Engineer: The target is an ANR family transcriptional regulator from Enterobacterales: MSNLYYEEANHAVEMERQCHKVAEYAWTRAAQYAKNPKNKAYALGRALLNSKRHSLDERYWLLKLEGQRLHAEQKQKKAIADALQAYLCEEKVS

The starting minibinder is: MTKEEMIKELKEAIEKLKASDYKGEEFAELKRKAEEVIDEGEKIEEEPDFENDDADYHLELASLLVELEETILDAMEKARANA

Predicted complex (target, then binder):
């Protein structure tokens, strides 16, 4: 129960729900406490994966924002094209 | 994240890729492996112990999540480029 590795690893697991960056730091700290090489490798692996997930979350947010912006631009272009096409069709009929 | 939470996120990632209509061969194999690991994990009732074989299972789950999320982002980027 006085094992700092297990205390910090359990804390890091809880932080993964809140913020991958904080979890990365918590797993890195757990690795510093680890005396067992297998535990150290595990904690470093979890830290790396949390770092990657944080980067992927940032990529996802940027992609989503750009998609929303691009979609709005495409809707505007389509509305202009539809209006022009309707105008041209009315000229042909007259 | 607990084992159960990682399994839930794996399932959600698989559904997102299905909805994206992505059909790359790497997704089919990743999906099969993820489903296999999910089935194995659902048989484990206890929280993982960081000192035993459950630690390797946790790393495998987390790695699969990262691979699926990256594949989803790649698929979304390809869909935007092709639209």
């Amino acid at each position: 129960m006085s094992n700092l590795y297990y205390e910090e690893a359990n804390h890091a697991v809880e932080m993964e729900r809140q913020c991958h960056k904080v979890a990365e730091y918590a797993w890195t700290r757990a690795a510093q406490y680890a005396k067992n090489p297998k535990n150290k490798a595990y904690a470093l692996g979890r830290a790396l994966l949390n770092s990657k997930r944080h980067s992927l979350d940032e990529r996802y947010w940027l992609l989503k924002l750009e998609g929303q912006r691009l979609h709005a631009e495409q809707k505007q272009k389509k509305a202009i094209a539809d209006a022009l096409q309707a105008y041209l069709c009315e000229e042909k009929v007259s | 994240m607990t084992k159960e939470e990682m399994i839930k996120e794996l399932k959600e990632a698989i559904e997102k890729l299905k909805a994206s209509d992505y059909k790359g061969e790497e997704f089919a194999e990743l999906k099969r492996k993820a489903e296999e690991v999910i089935d194995e994990g659902e048989k484990i009732e206890e929280e993982p112990d960081f000192e035993n074989d459950d630690a390797d299972y946790h790393l495998e789950l987390a790695s699969l999540l990262v691979e699926l999320e990256e594949t989803i982002l790649d698929a979304m980027e390809k869909a935007r480029a092709n639209a």

All structures here come from a model, and their effects on binding are predicted rather than measured.

The first design combines N52H and L73R. Binder N52, in a loop, grazes target K38, while L73, on helix 3, rests against target L56, R59 and Y60. How does it fare?

Analyst: It scores far below the starting design, and no reliable bound arrangement emerges. Arginine may be unwelcome beside target R59 and the nonpolar L56, but the two mutations cannot be judged separately here.

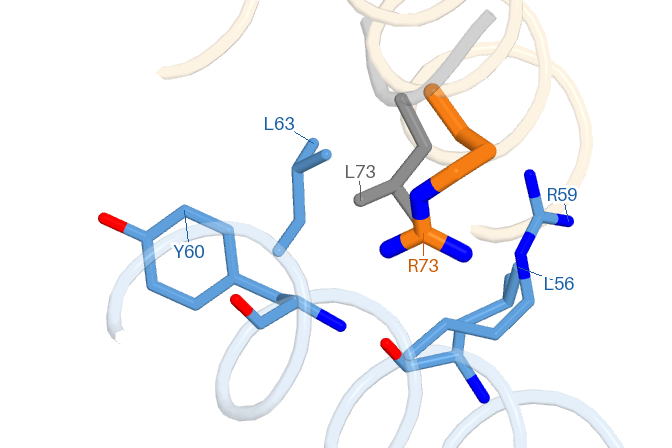
L73R is laid onto the earlier pose, with the old side chain gray, the new one orange, and target L56, R59, Y60 and L63 blue. These views use one predicted model apiece and draw its polar contacts as dashes; the discussion ignores those that don't recur across predictions.

Engineer: What about L73D alone, putting an acid against target L56, R59 and Y60?

Analyst: That is predicted to destabilize the complex severely, leaving the binder's placement uncertain. Aspartate might pair with target R59, but it probably cannot replace leucine's nonpolar surface, and shielding a charge from water is costly.

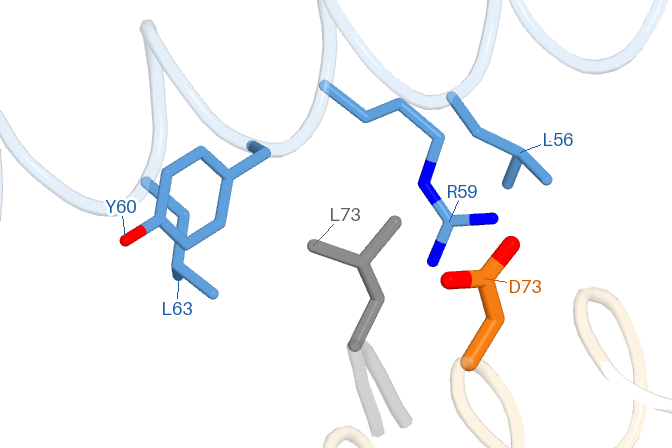
L73D is overlaid on the earlier pose beside target L56, R59, Y60 and L63.

Engineer: Suppose that site gets the longer acid, L73E, together with L59H. Binder L59, also on helix 3, lies against target Y42, G45 and R46.

Analyst: This design also scores far below the start, with no dependable pose. Both mutations replace an interface leucine with something more polar, so either could be responsible.

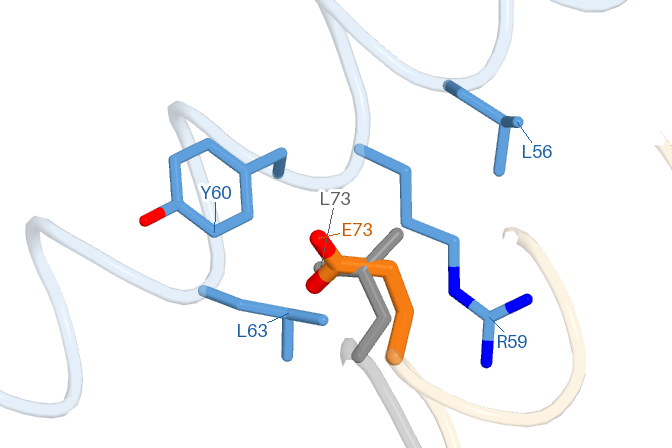
L73E is shown with target L56, R59, Y60 and L63.

Engineer: And A62K with L73Y? Binder A62, on helix 3, only brushes target L49, and the tyrosine replaces the leucine facing target L56, R59 and Y60.

Analyst: The pair scores below the start. Its contacts are unresolved, though lysine could be repelled by the target's nearby arginines, and tyrosine may fit poorly in leucine's space.

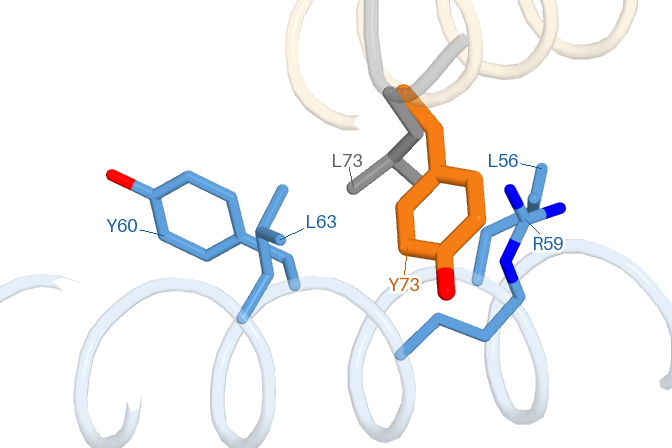
L73Y is placed on the earlier pose among target L56, R59, Y60 and L63.

Engineer: The next design has E5D and E77W. Binder E5, on helix 1, lies against target R17 and forms a salt bridge with it. E77, on helix 3, bridges to target R59 and touches target L63.

Analyst: Together they are predicted to destabilize the complex, and the binder cannot be placed with confidence. Tryptophan cannot form a salt bridge and aspartate has less reach than glutamate, so weaker charge pairing is a plausible cause.

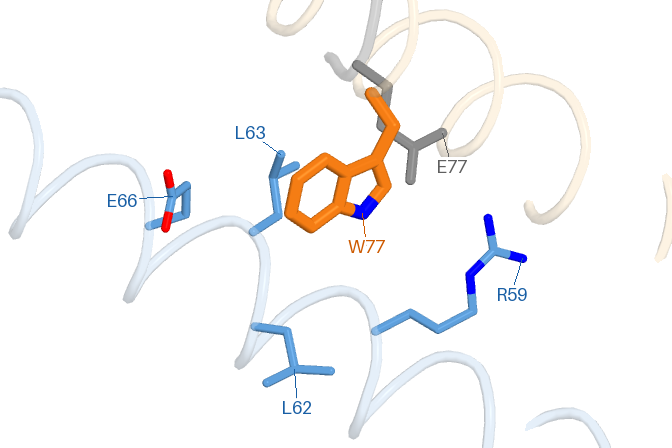
E77W appears with target R59, L62, L63 and E66.

Engineer: What happens with L59V and E77D? They shorten the leucine against target Y42, G45 and R46, and the glutamate against target R59 and L63.

Analyst: The design scores below the start and lacks a trustworthy pose. Each mutation preserves the chemical class, which suggests that length or shape matters at one or both sites.

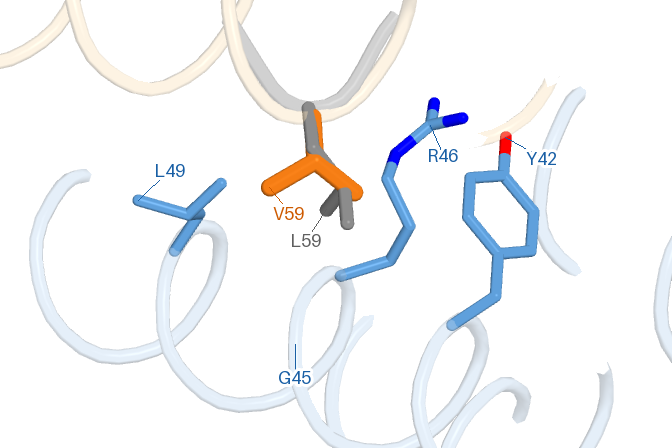
L59V is shown beside target Y42, G45, R46 and L49.

Engineer: How about N52Q alone, at the loop residue that grazes target K38?

Analyst: It is predicted to destabilize the complex. No clear binding mode emerges, and the faint original contact does not explain why a slightly longer amide should matter.

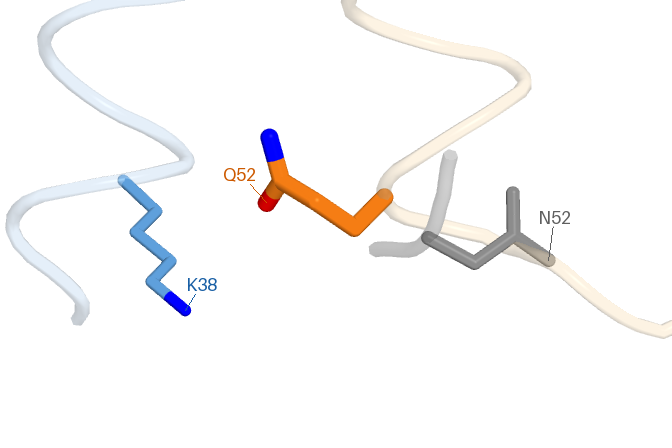
N52Q is shown near target K38.

Engineer: In the same loop, binder F50 contacts target Y5, Y6, A9, V13, W27 and Y42. What does F50N do?

Analyst: It scores about level with the start and is not carried forward. The asparagine makes no lasting target contact. Binder E51 also loses its hydrogen bond and packing with target Y6, and binder M1 its backbone hydrogen bond with target V13. These contacts apparently contribute less than their extent suggests.

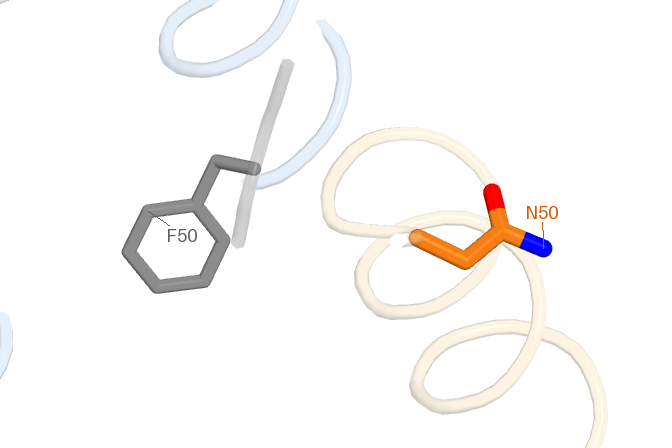
F50N is shown with the old binder laid onto the new pose and no target residue close enough to draw.

Engineer: Then L73W, which offers a large hydrophobic side chain where leucine meets target L56, R59 and Y60?

Analyst: That scores below the start, without a reliable pose. Hydrophobicity alone seems insufficient. Considering the other replacements too, the site probably suits a nonpolar side chain of leucine's size and shape.

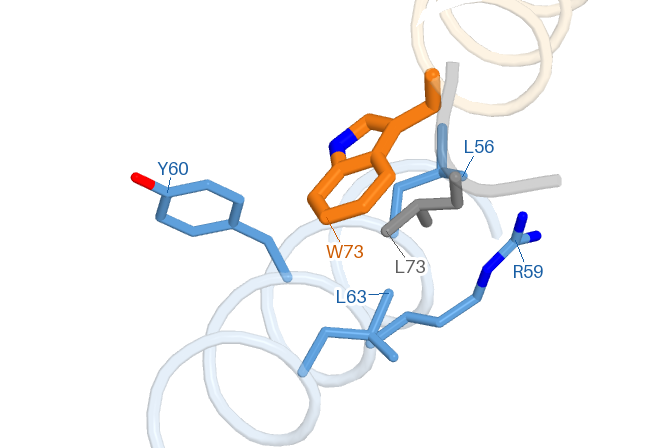
L73W appears among target L56, R59, Y60 and L63.

Engineer: On helix 3, binder E69 forms a salt bridge with target R53, and binder D74 forms one with target R59. What about E69R with D74Y?

Analyst: A large destabilization of the complex is predicted, and the new contacts cannot be assigned. Both acids are gone, and arginine at binder position 69 would likely repel target R53, though this design cannot apportion the loss.

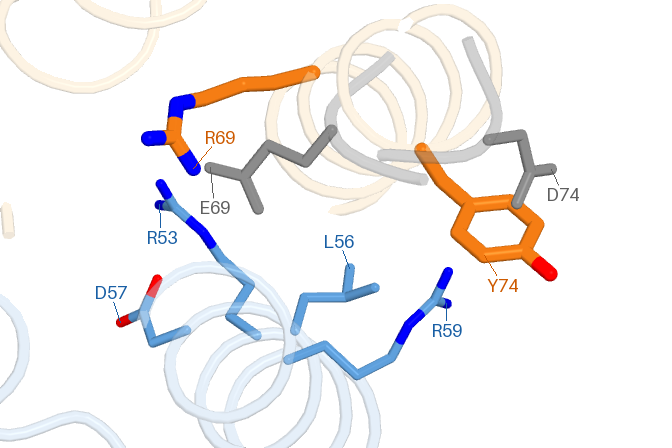
D74Y and E69R are overlaid on the earlier pose with target R53, L56, D57 and R59.

Engineer: E25K reverses a charge on helix 2, at a residue with no consistent target contact. What follows?

Analyst: Predicted stability is essentially unchanged, so the start remains the best design so far. The lysine does not engage the target either, which probably explains the indifference.

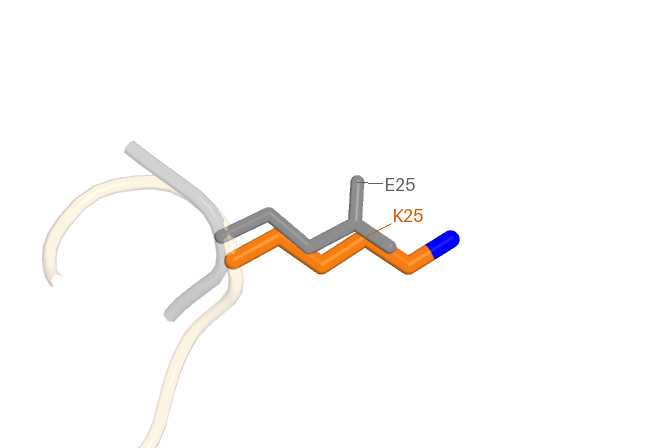
E25K is shown with no target residue near enough to draw.

Engineer: Next are H58V and D74A, both on helix 3. Binder H58 hydrogen-bonds to target Y42 and R46 and leans on that tyrosine, while D74 pairs with target R59.

Analyst: This scores above the start and becomes the best design so far. The valine only skims target Y42 and R46, the alanine has no steady partner, and binder R80 loses touch with target L70. The contacts do not explain the gain. Alanine favors a helix more than aspartate does, which may help, but neither mutation is tested alone.

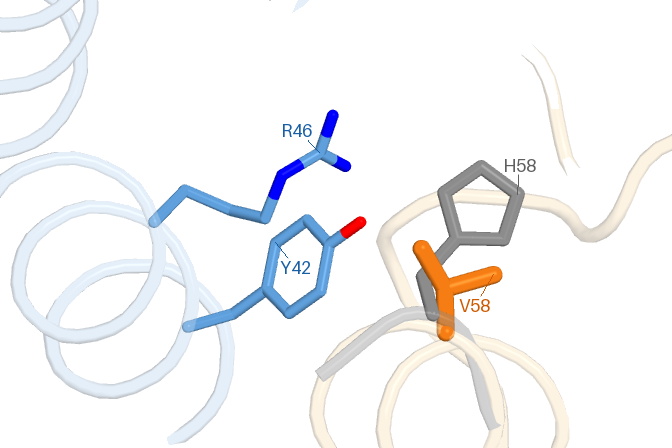
H58V is shown with target Y42 and R46.

Engineer: Keeping those two, what do I38A on helix 2 and Y57Q on helix 3 do? Neither original residue makes persistent contact with the target.

Analyst: They are predicted to stabilize the complex further, and both carry forward. Neither new residue engages the target, but contacts change elsewhere. Binder E45 gains a salt bridge with target R53 and a backbone hydrogen bond to target R46, and binder E46 pairs with target R17. Binder M1 releases target V13 and E16. Altered packing within the binder may let helix 2 settle differently against the target.

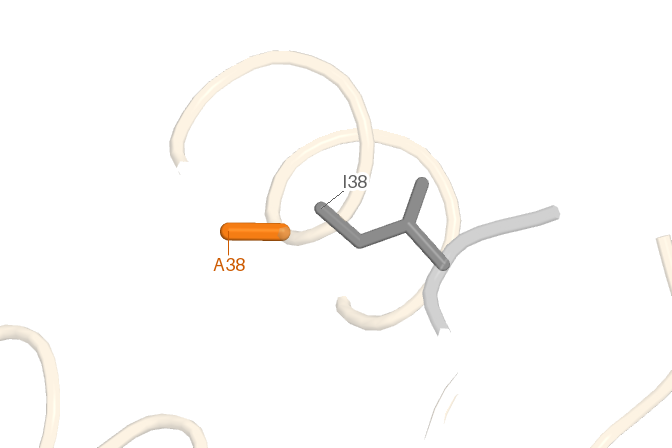
I38A is shown with the old binder laid onto the new pose and no target residue within drawing range.

Engineer: In that design, binder A62 lightly touches target L49 and R53. What about A62I?

Analyst: It scores above the best design so far and takes its place. Isoleucine nestles against target R46 and L49, probably filling space that alanine leaves open. An arginine's hydrocarbon stem can offer nonpolar contact much as a leucine does. The gain comes even though binder E45 loses its hydrogen bond to target R46 and nears the like-charged target E16, while binder E46 loses its bridge to target R17.

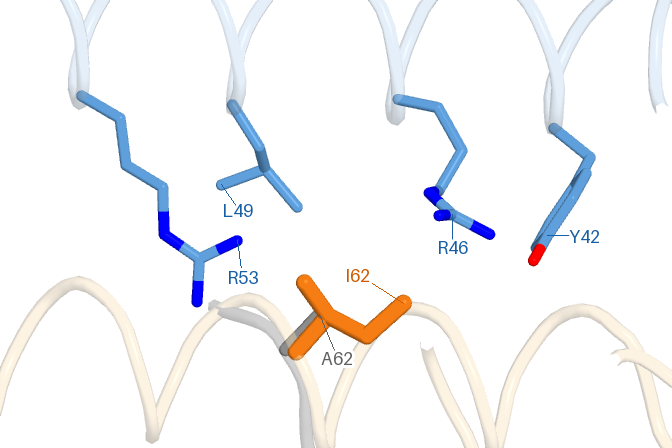
A62I appears with target Y42, R46, L49 and R53.

Engineer: With I62 in place, consider E45F and L59A. Binder E45 sits near target E16 and bridges to target R53, while binder L59 covers target Y42, G45 and R46.

Analyst: The design falls far below the best so far, with no convincing pose. Any relief of repulsion is presumably outweighed by the lost salt bridge, the lost leucine packing, or both.

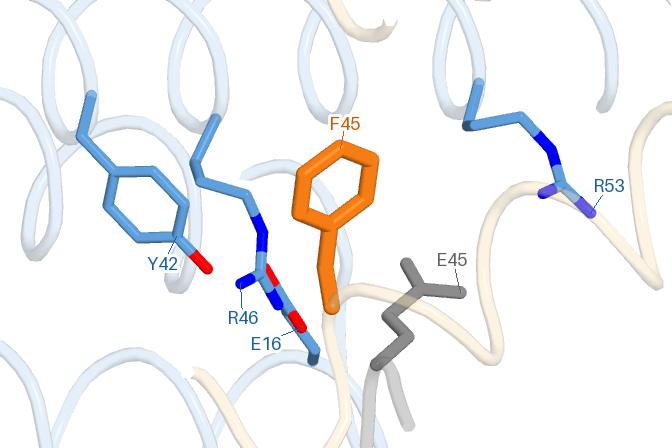
E45F is shown with target E16, Y42, R46 and R53.

Engineer: Binder A55, on helix 3, sits against target Y42. How does A55Q compare?

Analyst: It scores about the same as the best design so far, and alanine stays. Glutamine keeps the tyrosine contact and adds a hydrogen bond to target N39, which may merely replace bonds to water.

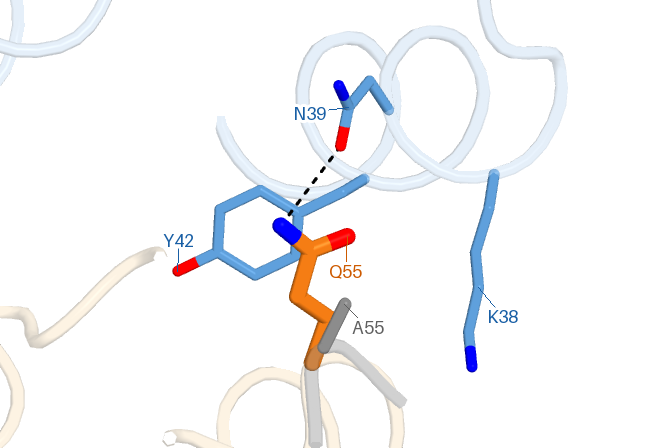
A55Q appears beside target K38, N39 and Y42.

Engineer: And E46Q, on helix 2, where the glutamate just reaches target V13 and R17?

Analyst: No appreciable change in stability is predicted, and the mutation is not kept. Binder Q46 hydrogen-bonds to target R17 through its backbone, and the side chain's charge seems to matter little here.

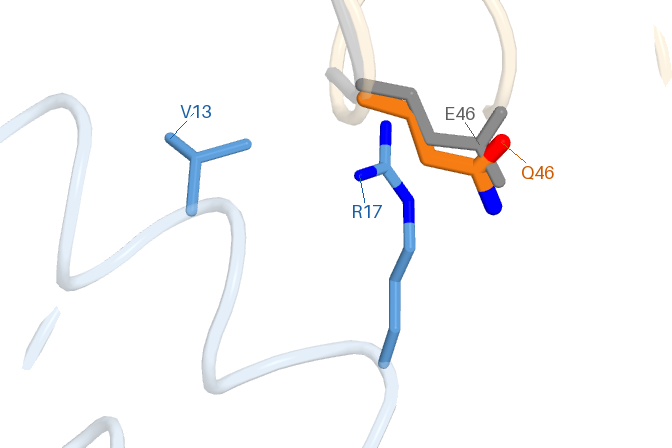
E46Q is shown with target V13 and R17.

Engineer: What does E69V do, replacing the helix 3 glutamate that pairs with target R53?

Analyst: It is predicted to destabilize the complex greatly. The binder shifts, and valine lies against target K52, R53 and L56. Binder D39 and E42 now bridge to target R53, with E42 also touching target L49. Binder E45 leaves target R53 and E16, and binder P48 leaves target V13. The new contacts apparently cannot substitute for the original salt bridge, which may hold helix 3 in position.

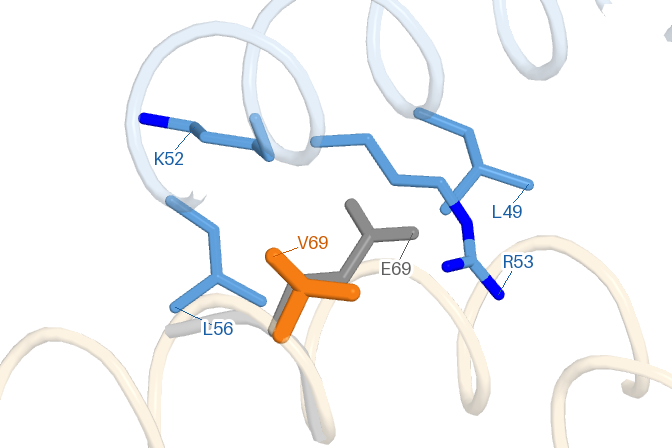
E69V is shown with target L49, K52, R53 and L56, with the old binder laid onto the new pose.

Engineer: Which design is best overall?

Analyst: The one carrying I38A, Y57Q, H58V, A62I and D74A. It scores far above the start, and its interface is confidently predicted.

Its sequence is: MTKEEMIKELKEAIEKLKASDYKGEEFAELKRKAEEVADEGEKIEEEPDFENDDADQVLELISLLVELEETILAAMEKARANA

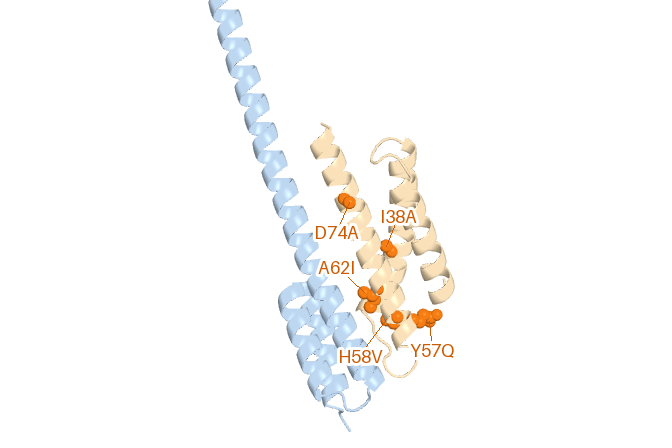
The whole final complex has the target pale blue, the binder pale orange, and side chains that differ from the start as orange spheres.

Engineer: So what does this target want from a binder?

Analyst: The predictions favor a helix with a nonpolar stripe and well-placed acids. On binder helix 3, that means leucine at 59 against target Y42, G45 and R46, isoleucine at 62 against target R46 and L49, and leucine at 73 against target L56, R59 and Y60. Binder V66 and M76 extend the stripe, though neither is varied. Glutamates at binder positions 69 and 77 pair with target R53 and R59, respectively. Single mutations support the choices at 62, 69 and 73, whereas the evidence at 59 and 77 comes only from pairs.

On the binder, the predictions disfavor charged or bulky aromatic residues at 73, removing the acid at 69, and glutamine at 52. They tolerate losing the F50 ring in the starting design, and favor H58V with D74A despite the polar contacts given up. I38A with Y57Q is favored too, so positions that never touch the target also deserve attention.